A nanobody against a PRC-barrel protein

The target ends in a phenylalanine, an aromatic ring at the tip of an acidic tail. It is a PRC-barrel domain-containing protein from Nitrososphaerota, possibly just one domain of it.

Target sequence: MDWKEISNSKKVVRASDQRLCGNVFAEYNENIIVIQGVEIKSREYMIPKSKVDHYDGKEVYLSIPYDKLSEFDF

Starting nanobody: QVQLQESGGGTVQPGGSLKLSCSAAPEPGTSIRAMGWFRQAPGQEREFVAGIQWRTDKTYYADSVKGRFTISRDNAMNAVYLQMNSVKAEDTAVYYCAANVNHNIPFFSELYDYWGQGTQVTVSS

Backbone model:
């Protein structure tokens, strides 16, 4: 998985239930930083790479459902 | 708007110590979410040194400074400090204070909204 391309292109991230989580901003250690929203309203998540299910060449899909995203709030 | 002013830079011998200070003056209604220190040596990109998340007081450090540098903040206010101990020649750089009002993440320079003018730290024998 090419995390440099994915983060440089700010690829969309979806939960296992396909709900929108935000965009890949960067890597940090064995995690990805996902940012949802803009400016003051933004949410930032630090999601372990082990929670990424797959990348289809366009979007990143997590192995966790959207309602668990708050466990990774930064 | 947040105005930032660094102080405390100067020349220090290897193995010595130096303390940098940064005062922040946010406009009313502006809330700081993170503050950090970055540095830039000649011919190099600006790099993260240390940062603090305002909400949690959690601190973050670049691997190159862990155990030697300590970031702290003033409880009375919008000020941060960088205690630099056991300094090395590689620590020579211009040090910048930065403030983030849009993001809680303290270690990515591109997320910071406001920057100080920088203060020079020179480590020499």
């Amino acid at each position: 998985m090419d995390w440099k391309e994915i983060s440089n292109s700010k690829k969309v991230v979806r939960a296992s239930d396909q709900r929108l989580c935000g965009n890949v901003f960067a890597e940090y250690n064995e995690n990805i930083i996902v940012i949802q929203g803009v400016e003051i309203k933004s949410r930032e998540y630090m999601i372990p790479k082990s929670k990424v299910d797959h990348y289809d060449g366009k979007e990143v899909y997590l192995s966790i459902p959207y309602d668990k995203l708050s466990e990774f709030d930064f | 708007q947040v105005q930032l002013q660094e102080s405390g830079g100067g020349t220090v011998q290897p193995g010595g110590s130096l303390k940098l200070s940064c005062s922040a003056a946010p406009e009313p209604g502006t809330s700081i979410r993170a503050m950090g220190w970055f540095r830039q040596a000649p011919g190099q990109e600006r790099e993260f040194v240390a940062g603090i998340q305002w909400r949690t007081d959690k601190t973050y450090y670049a691997d190159s400074v862990k155990g030697r540098f300590t970031i702290s903040r003033d409880n009375a206010m919008n000020a941060v400090y960088l205690q630099m101990n056991s300094v090395k020649a590689e620590d020579t750089a211009v040090y910048y204070c930065a403030a983030n009002v849009n993001h809680n993440i303290p270690f990515f320079s591109e997320l910071y909204d406001y920057w100080g003018q920088g203060t020079q730290v020179t480590v020499s024998s």

Every structure and every verdict on binding here comes from computation, with no experiment behind it. Numbering is sequential along each chain. A script picks the swaps, all in the binder, and applies them to the parent, the best design so far.

Round 1 swaps arginine 33 to histidine in CDR1 and phenylalanine 107 to arginine in CDR3. The starting nanobody cannot be placed reliably, so neither has contacts to describe. Predicted binding is weaker, and the parent stays. The variant is also unplaced, leaving no structural explanation.

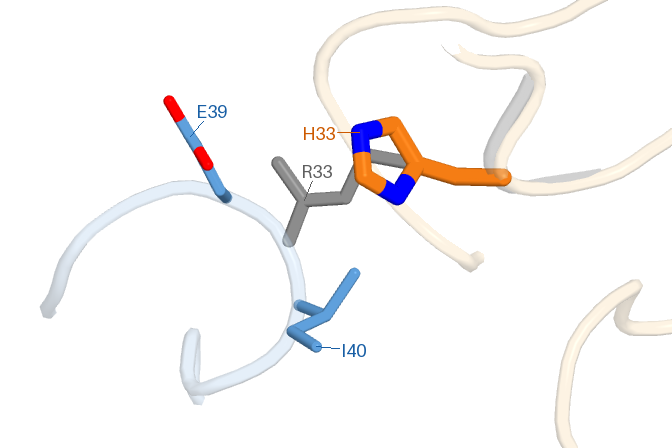
Arginine 33 to histidine near target Glu39 and Ile40, with the old binder overlaid on the new pose, the old side chain gray, the new orange and target residues blue. Each close-up shows one of several predicted models, with close polar atoms joined by dashes; the text follows the consensus of the predictions, so the two can differ.

Round 2 takes the same unplaced parent and swaps arginine 33 to methionine, asparagine 102 to leucine and phenylalanine 108 to valine. Predicted affinity hardly moves, and the swaps are dropped. With still no dependable pose, this says little about these positions.

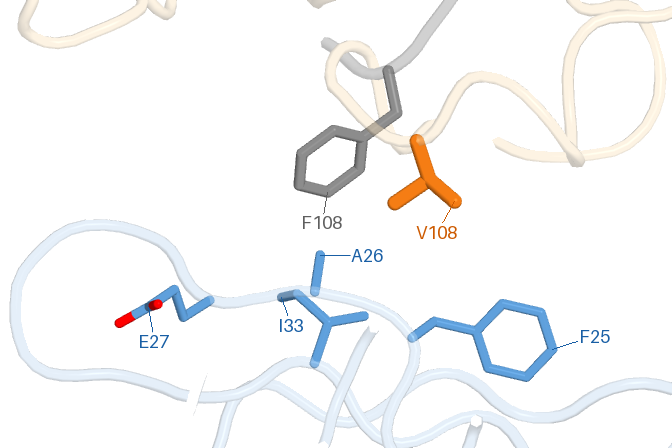
Phenylalanine 108 to valine, with target Phe25, Ala26, Glu27 and Ile33.

Round 3, again without parent contacts to consult, swaps glutamine 53 to serine in CDR2, and asparagine 102 and histidine 103 to tyrosine in CDR3. This design is more likely to bind, by the model, and becomes the parent. A credible pose appears: Ser53 hydrogen-bonds to the backbone of the target's terminal Phe74, Tyr103 lies against target Ile35 and Glu44, and Tyr102 grazes target Glu39, Ser42 and Glu44. Footholds for both loops may settle the binder, though no single swap can take the credit.

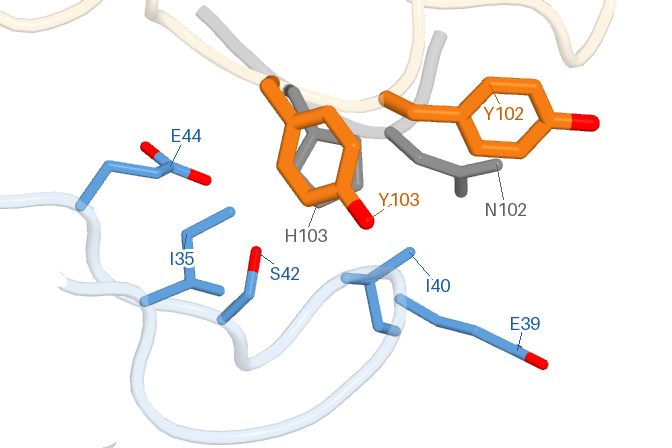
Histidine 103 and asparagine 102 to tyrosine, with target Ile35, Glu39, Ser42 and Glu44.

Round 4 swaps arginine 55 to phenylalanine, threonine 56 to isoleucine and asparagine 104 to threonine. Arg55 forms a salt bridge with target Asp73 near target Arg43, Thr56 touches target Phe74 and bonds to its backbone, and the Asn104 backbone bonds to target Glu44. Predicted affinity decreases sharply, so the parent stands. The pose becomes uncertain, perhaps because hydrophobic side chains cannot replace CDR2's polar links to the tail.

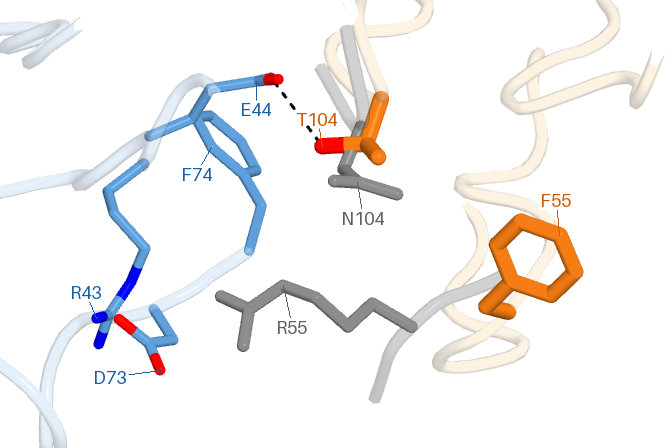
Asparagine 104 to threonine and arginine 55 to phenylalanine, with target Arg43, Glu44, Asp73 and Phe74.

Round 5 swaps threonine 30 to isoleucine, tyrosine 102 back to asparagine and serine 109 to glutamate. Only Tyr102 has even light steady contact with the target. The set is predicted to be advantageous and is kept. Asn102 rests against target Glu39, while binder Arg33 gains a hydrogen bond to target Ser42, which Tyr103 now touches too. Ile30 and Glu109 make no lasting contact, so the smaller residue at 102 may be improving the fit, but it is not tested alone.

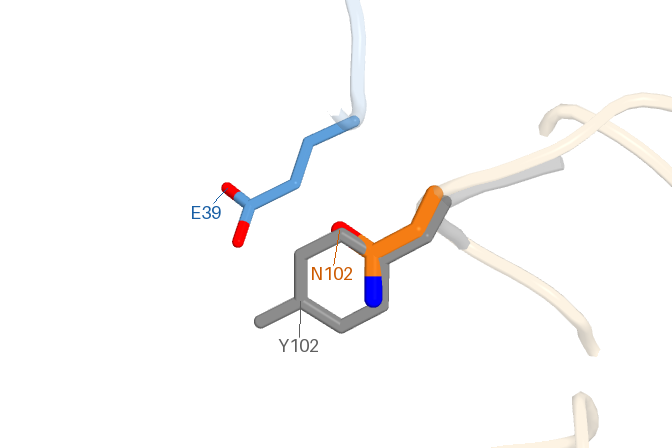
Tyrosine 102 to asparagine, beside target Glu39.

Round 6 swaps serine 53 to asparagine and threonine 56 to alanine. Both old residues bond to the backbone of target Phe74, and Thr56 also leans on it. Predicted binding is much weaker, and neither is kept. Asn53 preserves its bond and Asn104 gains one to target Glu44, but Ala56 only brushes Phe74. The missing hydroxyl at 56 is a plausible cause, as is added bulk at 53.

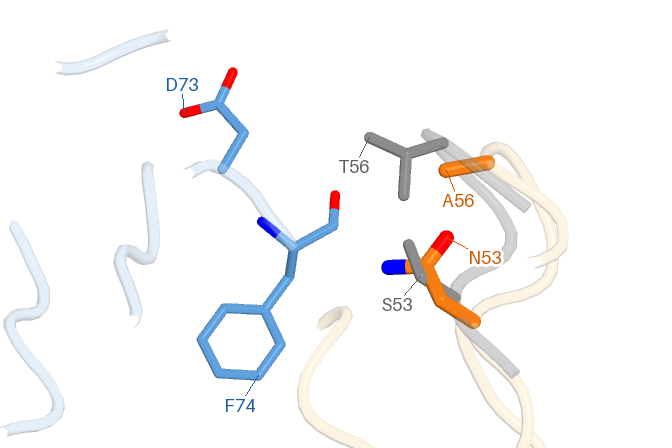
Threonine 56 to alanine and serine 53 to asparagine, with target Asp73 and Phe74.

Round 7 swaps proline 106 to valine, where CDR3 sits against target Phe74. Predicted affinity increases, and valine is carried forward. Val106 actually touches Phe74 less, while binder Lys58 gains a bond to the backbone of target Glu71. Removing proline's constraint may let the loops settle better around the tail.

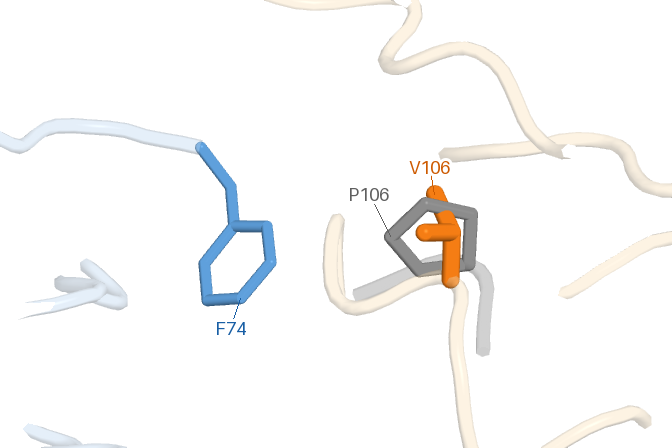
Proline 106 to valine, beside target Phe74.

Round 8 swaps arginine 33 to glutamine, serine 53 to alanine and asparagine 104 to aspartate. Arg33 hydrogen-bonds along the target loop at Glu39, Ile40 and Ser42 and forms a salt bridge with Glu44; Ser53 holds target Phe74, and the Asn104 backbone holds Glu44. The variant is far less likely to bind, by the model, and is discarded. No reliable pose remains. Removing a positive charge and adding a negative one beside Glu44 probably hurts, and alanine also lacks serine's hydroxyl.

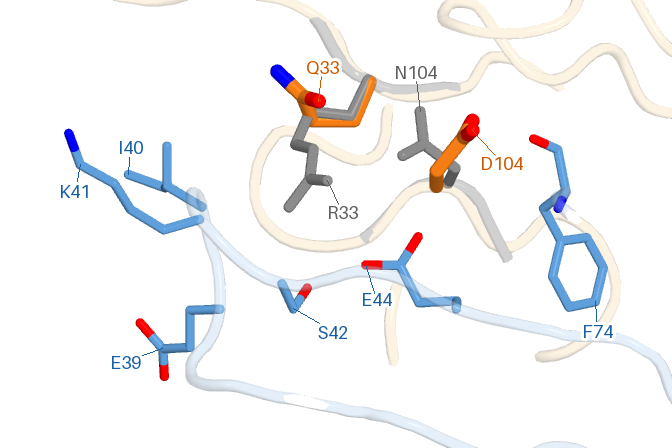
Arginine 33 to glutamine and asparagine 104 to aspartate, overlaid on the parent's pose, with target Glu39, Ile40, Ser42 and Glu44.

Round 9 swaps phenylalanine 107 to tryptophan. The old ring nestles among target Tyr28, Met46 and Phe74. The swap is predicted to be severely damaging, so Phe107 stays. The binder can no longer be placed with confidence, suggesting that this hydrophobic hollow is particular about shape and the indole too large.

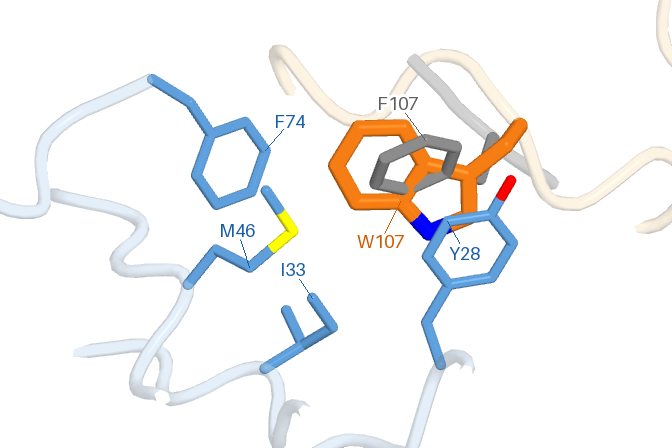
Phenylalanine 107 to tryptophan, with target Tyr28, Ile33, Met46 and Phe74.

Round 10 swaps asparagine 102, which touches target Glu39, to aspartate. This is predicted to be tolerated, without a gain, and the parent is retained. Asp102 puts a like charge near Glu39, and binder Tyr103 loses contact with that glutamate. Solvent or loop movement may soften the repulsion.

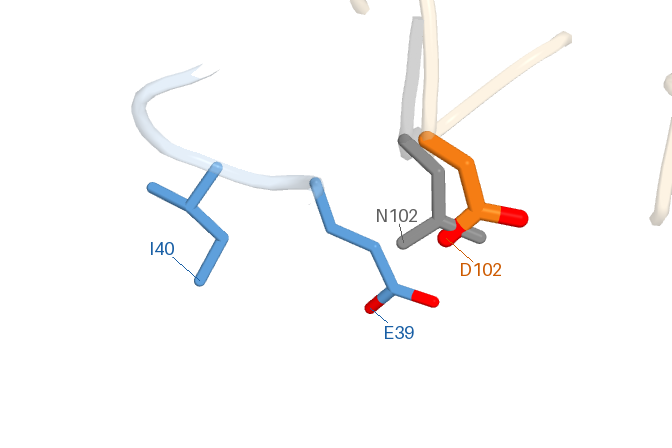
Asparagine 102 to aspartate, with target Glu39 and Ile40.

Round 11 swaps threonine 56 to serine and aspartate 113 to asparagine. Thr56 touches target Asp73 and Phe74 and bonds to the latter's backbone; Asp113 has no steady partner on the target. Predicted binding is stronger, and both swaps join the parent. Ser56 keeps the bond, Asn102 gains a main-chain bond with target Ile40, and Ile105 reaches target Phe25, although Arg33 releases target Glu39. Threonine's methyl seems dispensable. Asn113 stays out of contact, but shedding a negative charge could suit this acidic site.

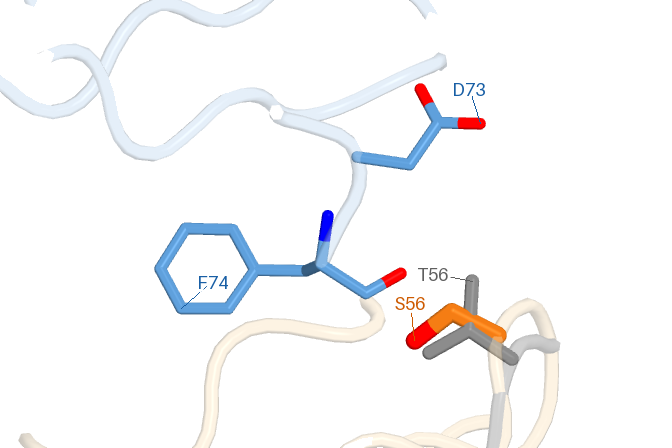
Threonine 56 to serine, with target Asp73 and Phe74.

Round 12 swaps serine 53 to lysine, tyrosine 60 to alanine and isoleucine 105 to leucine. Ser53 holds target Phe74, Tyr60 covers target Met46 and Phe74, and Ile105 spans target Phe25, Ile33, Ile35, Glu44 and Phe74. Predicted affinity decreases greatly, and the set is dropped. The pose shifts: Lys53 keeps the Phe74 bond and pairs with Glu44, Ala60 loses Met46, and Leu105 leaves Phe25, Ile33 and Phe74 for target Ser42 and Arg43. The new salt bridge apparently cannot repay the disturbed hydrophobic packing.

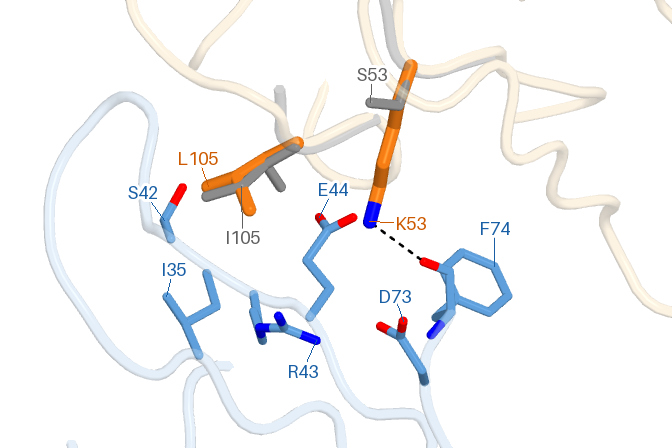
Isoleucine 105 to leucine and serine 53 to lysine, with the old binder overlaid on the new pose, near target Ile35, Ser42, Arg43, Glu44 and Phe74.

Round 13 swaps arginine 33 to histidine, tyrosine 103 to phenylalanine and phenylalanine 108 to aspartate. Arg33 grips target Ile40, Ser42 and Glu44, Tyr103 meets target Ile35, Glu39 and Glu44, and Phe108 covers target Phe25, Ala26, Tyr28 and Ile33. By the model, binding is much less likely, and the parent stands. Phe103 keeps most of its packing, but His33 makes no steady contact and Asp108 merely skims Phe25. Losing the arginine's network and putting a carboxylate by a hydrophobic patch are both likely costs.

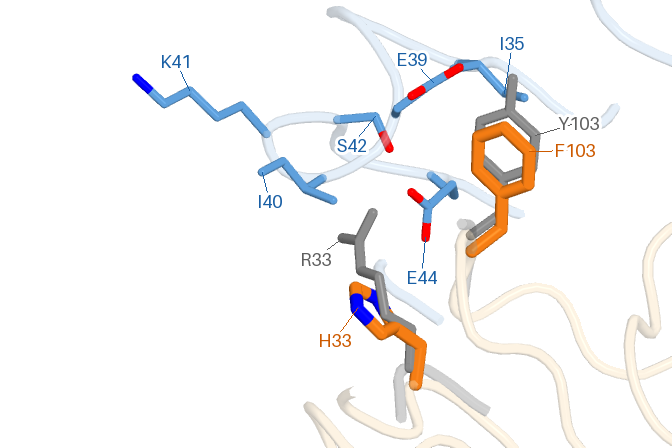
Tyrosine 103 to phenylalanine and arginine 33 to histidine, with target Ile35, Glu39, Ile40, Ser42 and Glu44.

Round 14 swaps arginine 55 to serine, phenylalanine 107 to methionine and leucine 111 to histidine. Arg55 now lies against target Arg43, Phe107 fills its hollow, and Leu111 touches target Phe25. The combination is predicted to be very damaging and is rejected. Ser55 bonds to the target's Phe74 backbone and His111 still meets Phe25, but Met107 loses target Ile33 and Met46, and binder Phe108 leaves Phe25. Poorer packing probably outweighs any relief from separating the arginines.

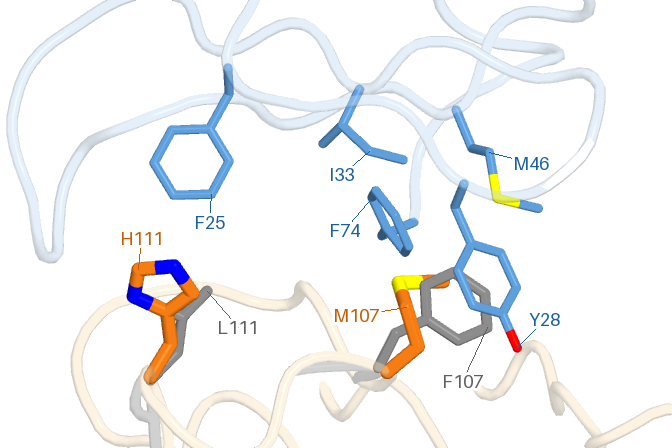
Phenylalanine 107 to methionine and leucine 111 to histidine, with target Phe25, Tyr28, Ile33, Met46 and Phe74.

Round 15 swaps serine 53, which touches and hydrogen-bonds to target Phe74, to tyrosine. Predicted binding is far weaker, so serine remains. The variant has no trustworthy pose, probably because there is little room for a ring so near the target's terminus.

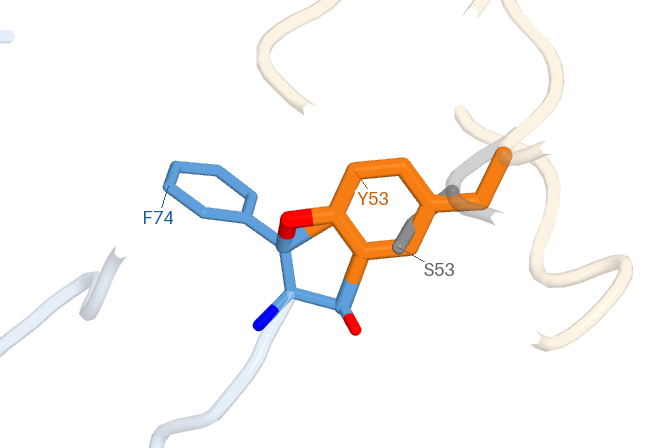
Serine 53 to tyrosine, beside target Phe74.

Round 16 swaps serine 56 to aspartate, lysine 58 to tyrosine and valine 101 to isoleucine. Ser56 bonds to the target backbone at Phe74, Lys58 does so at Glu71 and Asp73, and Val101 grazes target Ile40. Predicted affinity decreases steeply, and none is kept. The pose is again uncertain. A more negative CDR2 may repel the acidic tail, though the swaps cannot be separated.

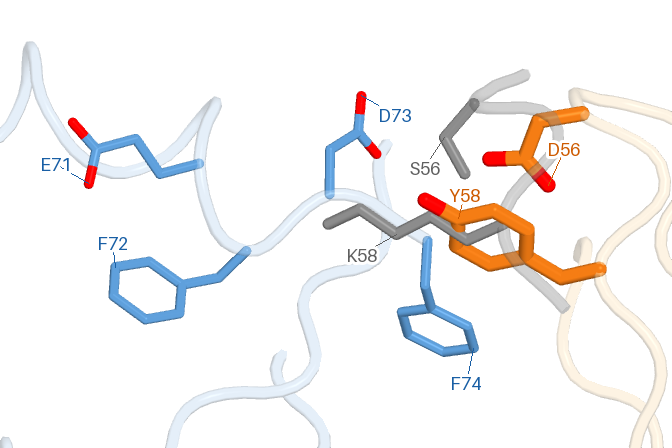
Lysine 58 to tyrosine and serine 56 to aspartate, with target Glu71, Phe72, Asp73 and Phe74.

Round 17 swaps arginine 55, beside target Arg43, to histidine, and serine 56, bonded to target Phe74, to glutamate. The pair is predicted to be strongly damaging, leaving the parent in place. His55 touches target Asp73, but Glu56 finds no steady partner, Lys58 loses its bond to target Glu71, and Ile105 leaves target Phe25. As with the other replacements lacking a hydroxyl, the bond from position 56 may be what is missed.

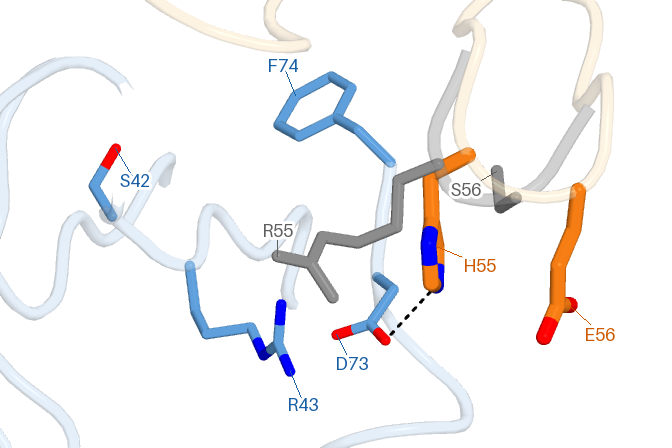
Arginine 55 to histidine and serine 56 to glutamate, with target Ser42, Arg43, Asp73 and Phe74.

The best design is the one from round 11, which has a confidently modelled interface and is far more likely to bind than the start, by the model. It carries Ile30, Ser53, Ser56, Tyr103, Val106, Glu109 and Asn113.

Final sequence: QVQLQESGGGTVQPGGSLKLSCSAAPEPGISIRAMGWFRQAPGQEREFVAGISWRSDKTYYADSVKGRFTISRDNAMNAVYLQMNSVKAEDTAVYYCAANVNYNIVFFEELYNYWGQGTQVTVSS

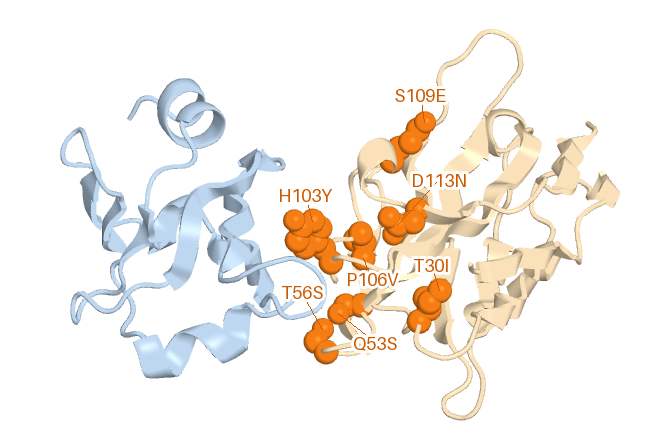
The final complex, with the target pale blue, the binder pale orange and side chains that differ from the start as orange spheres.

The predictions favor a hydrophobic CDR3 flanked by polar contacts. Binder Ile105, Phe107, Phe108 and Leu111 cover the target's strands around Phe25, Tyr28 and Ile33, with Tyr103 on target Ile35 and Tyr60 helping enclose target Phe74. On one flank, they favor small hydroxyl residues at binder positions 53 and 56, with Lys58, to hold the backbone of the target's tail. On the other, they favor binder Arg33, supported by Asn102 and Asn104, against the target's Ile40 loop and Glu44. Valine is preferred to proline at 106. The clearest things to avoid, each tested alone, are tyrosine at 53 and tryptophan at 107. Combined swaps also argue, less directly, against losing Arg33, reshaping the hydrophobic contacts, or placing acids at 56, 104 or 108.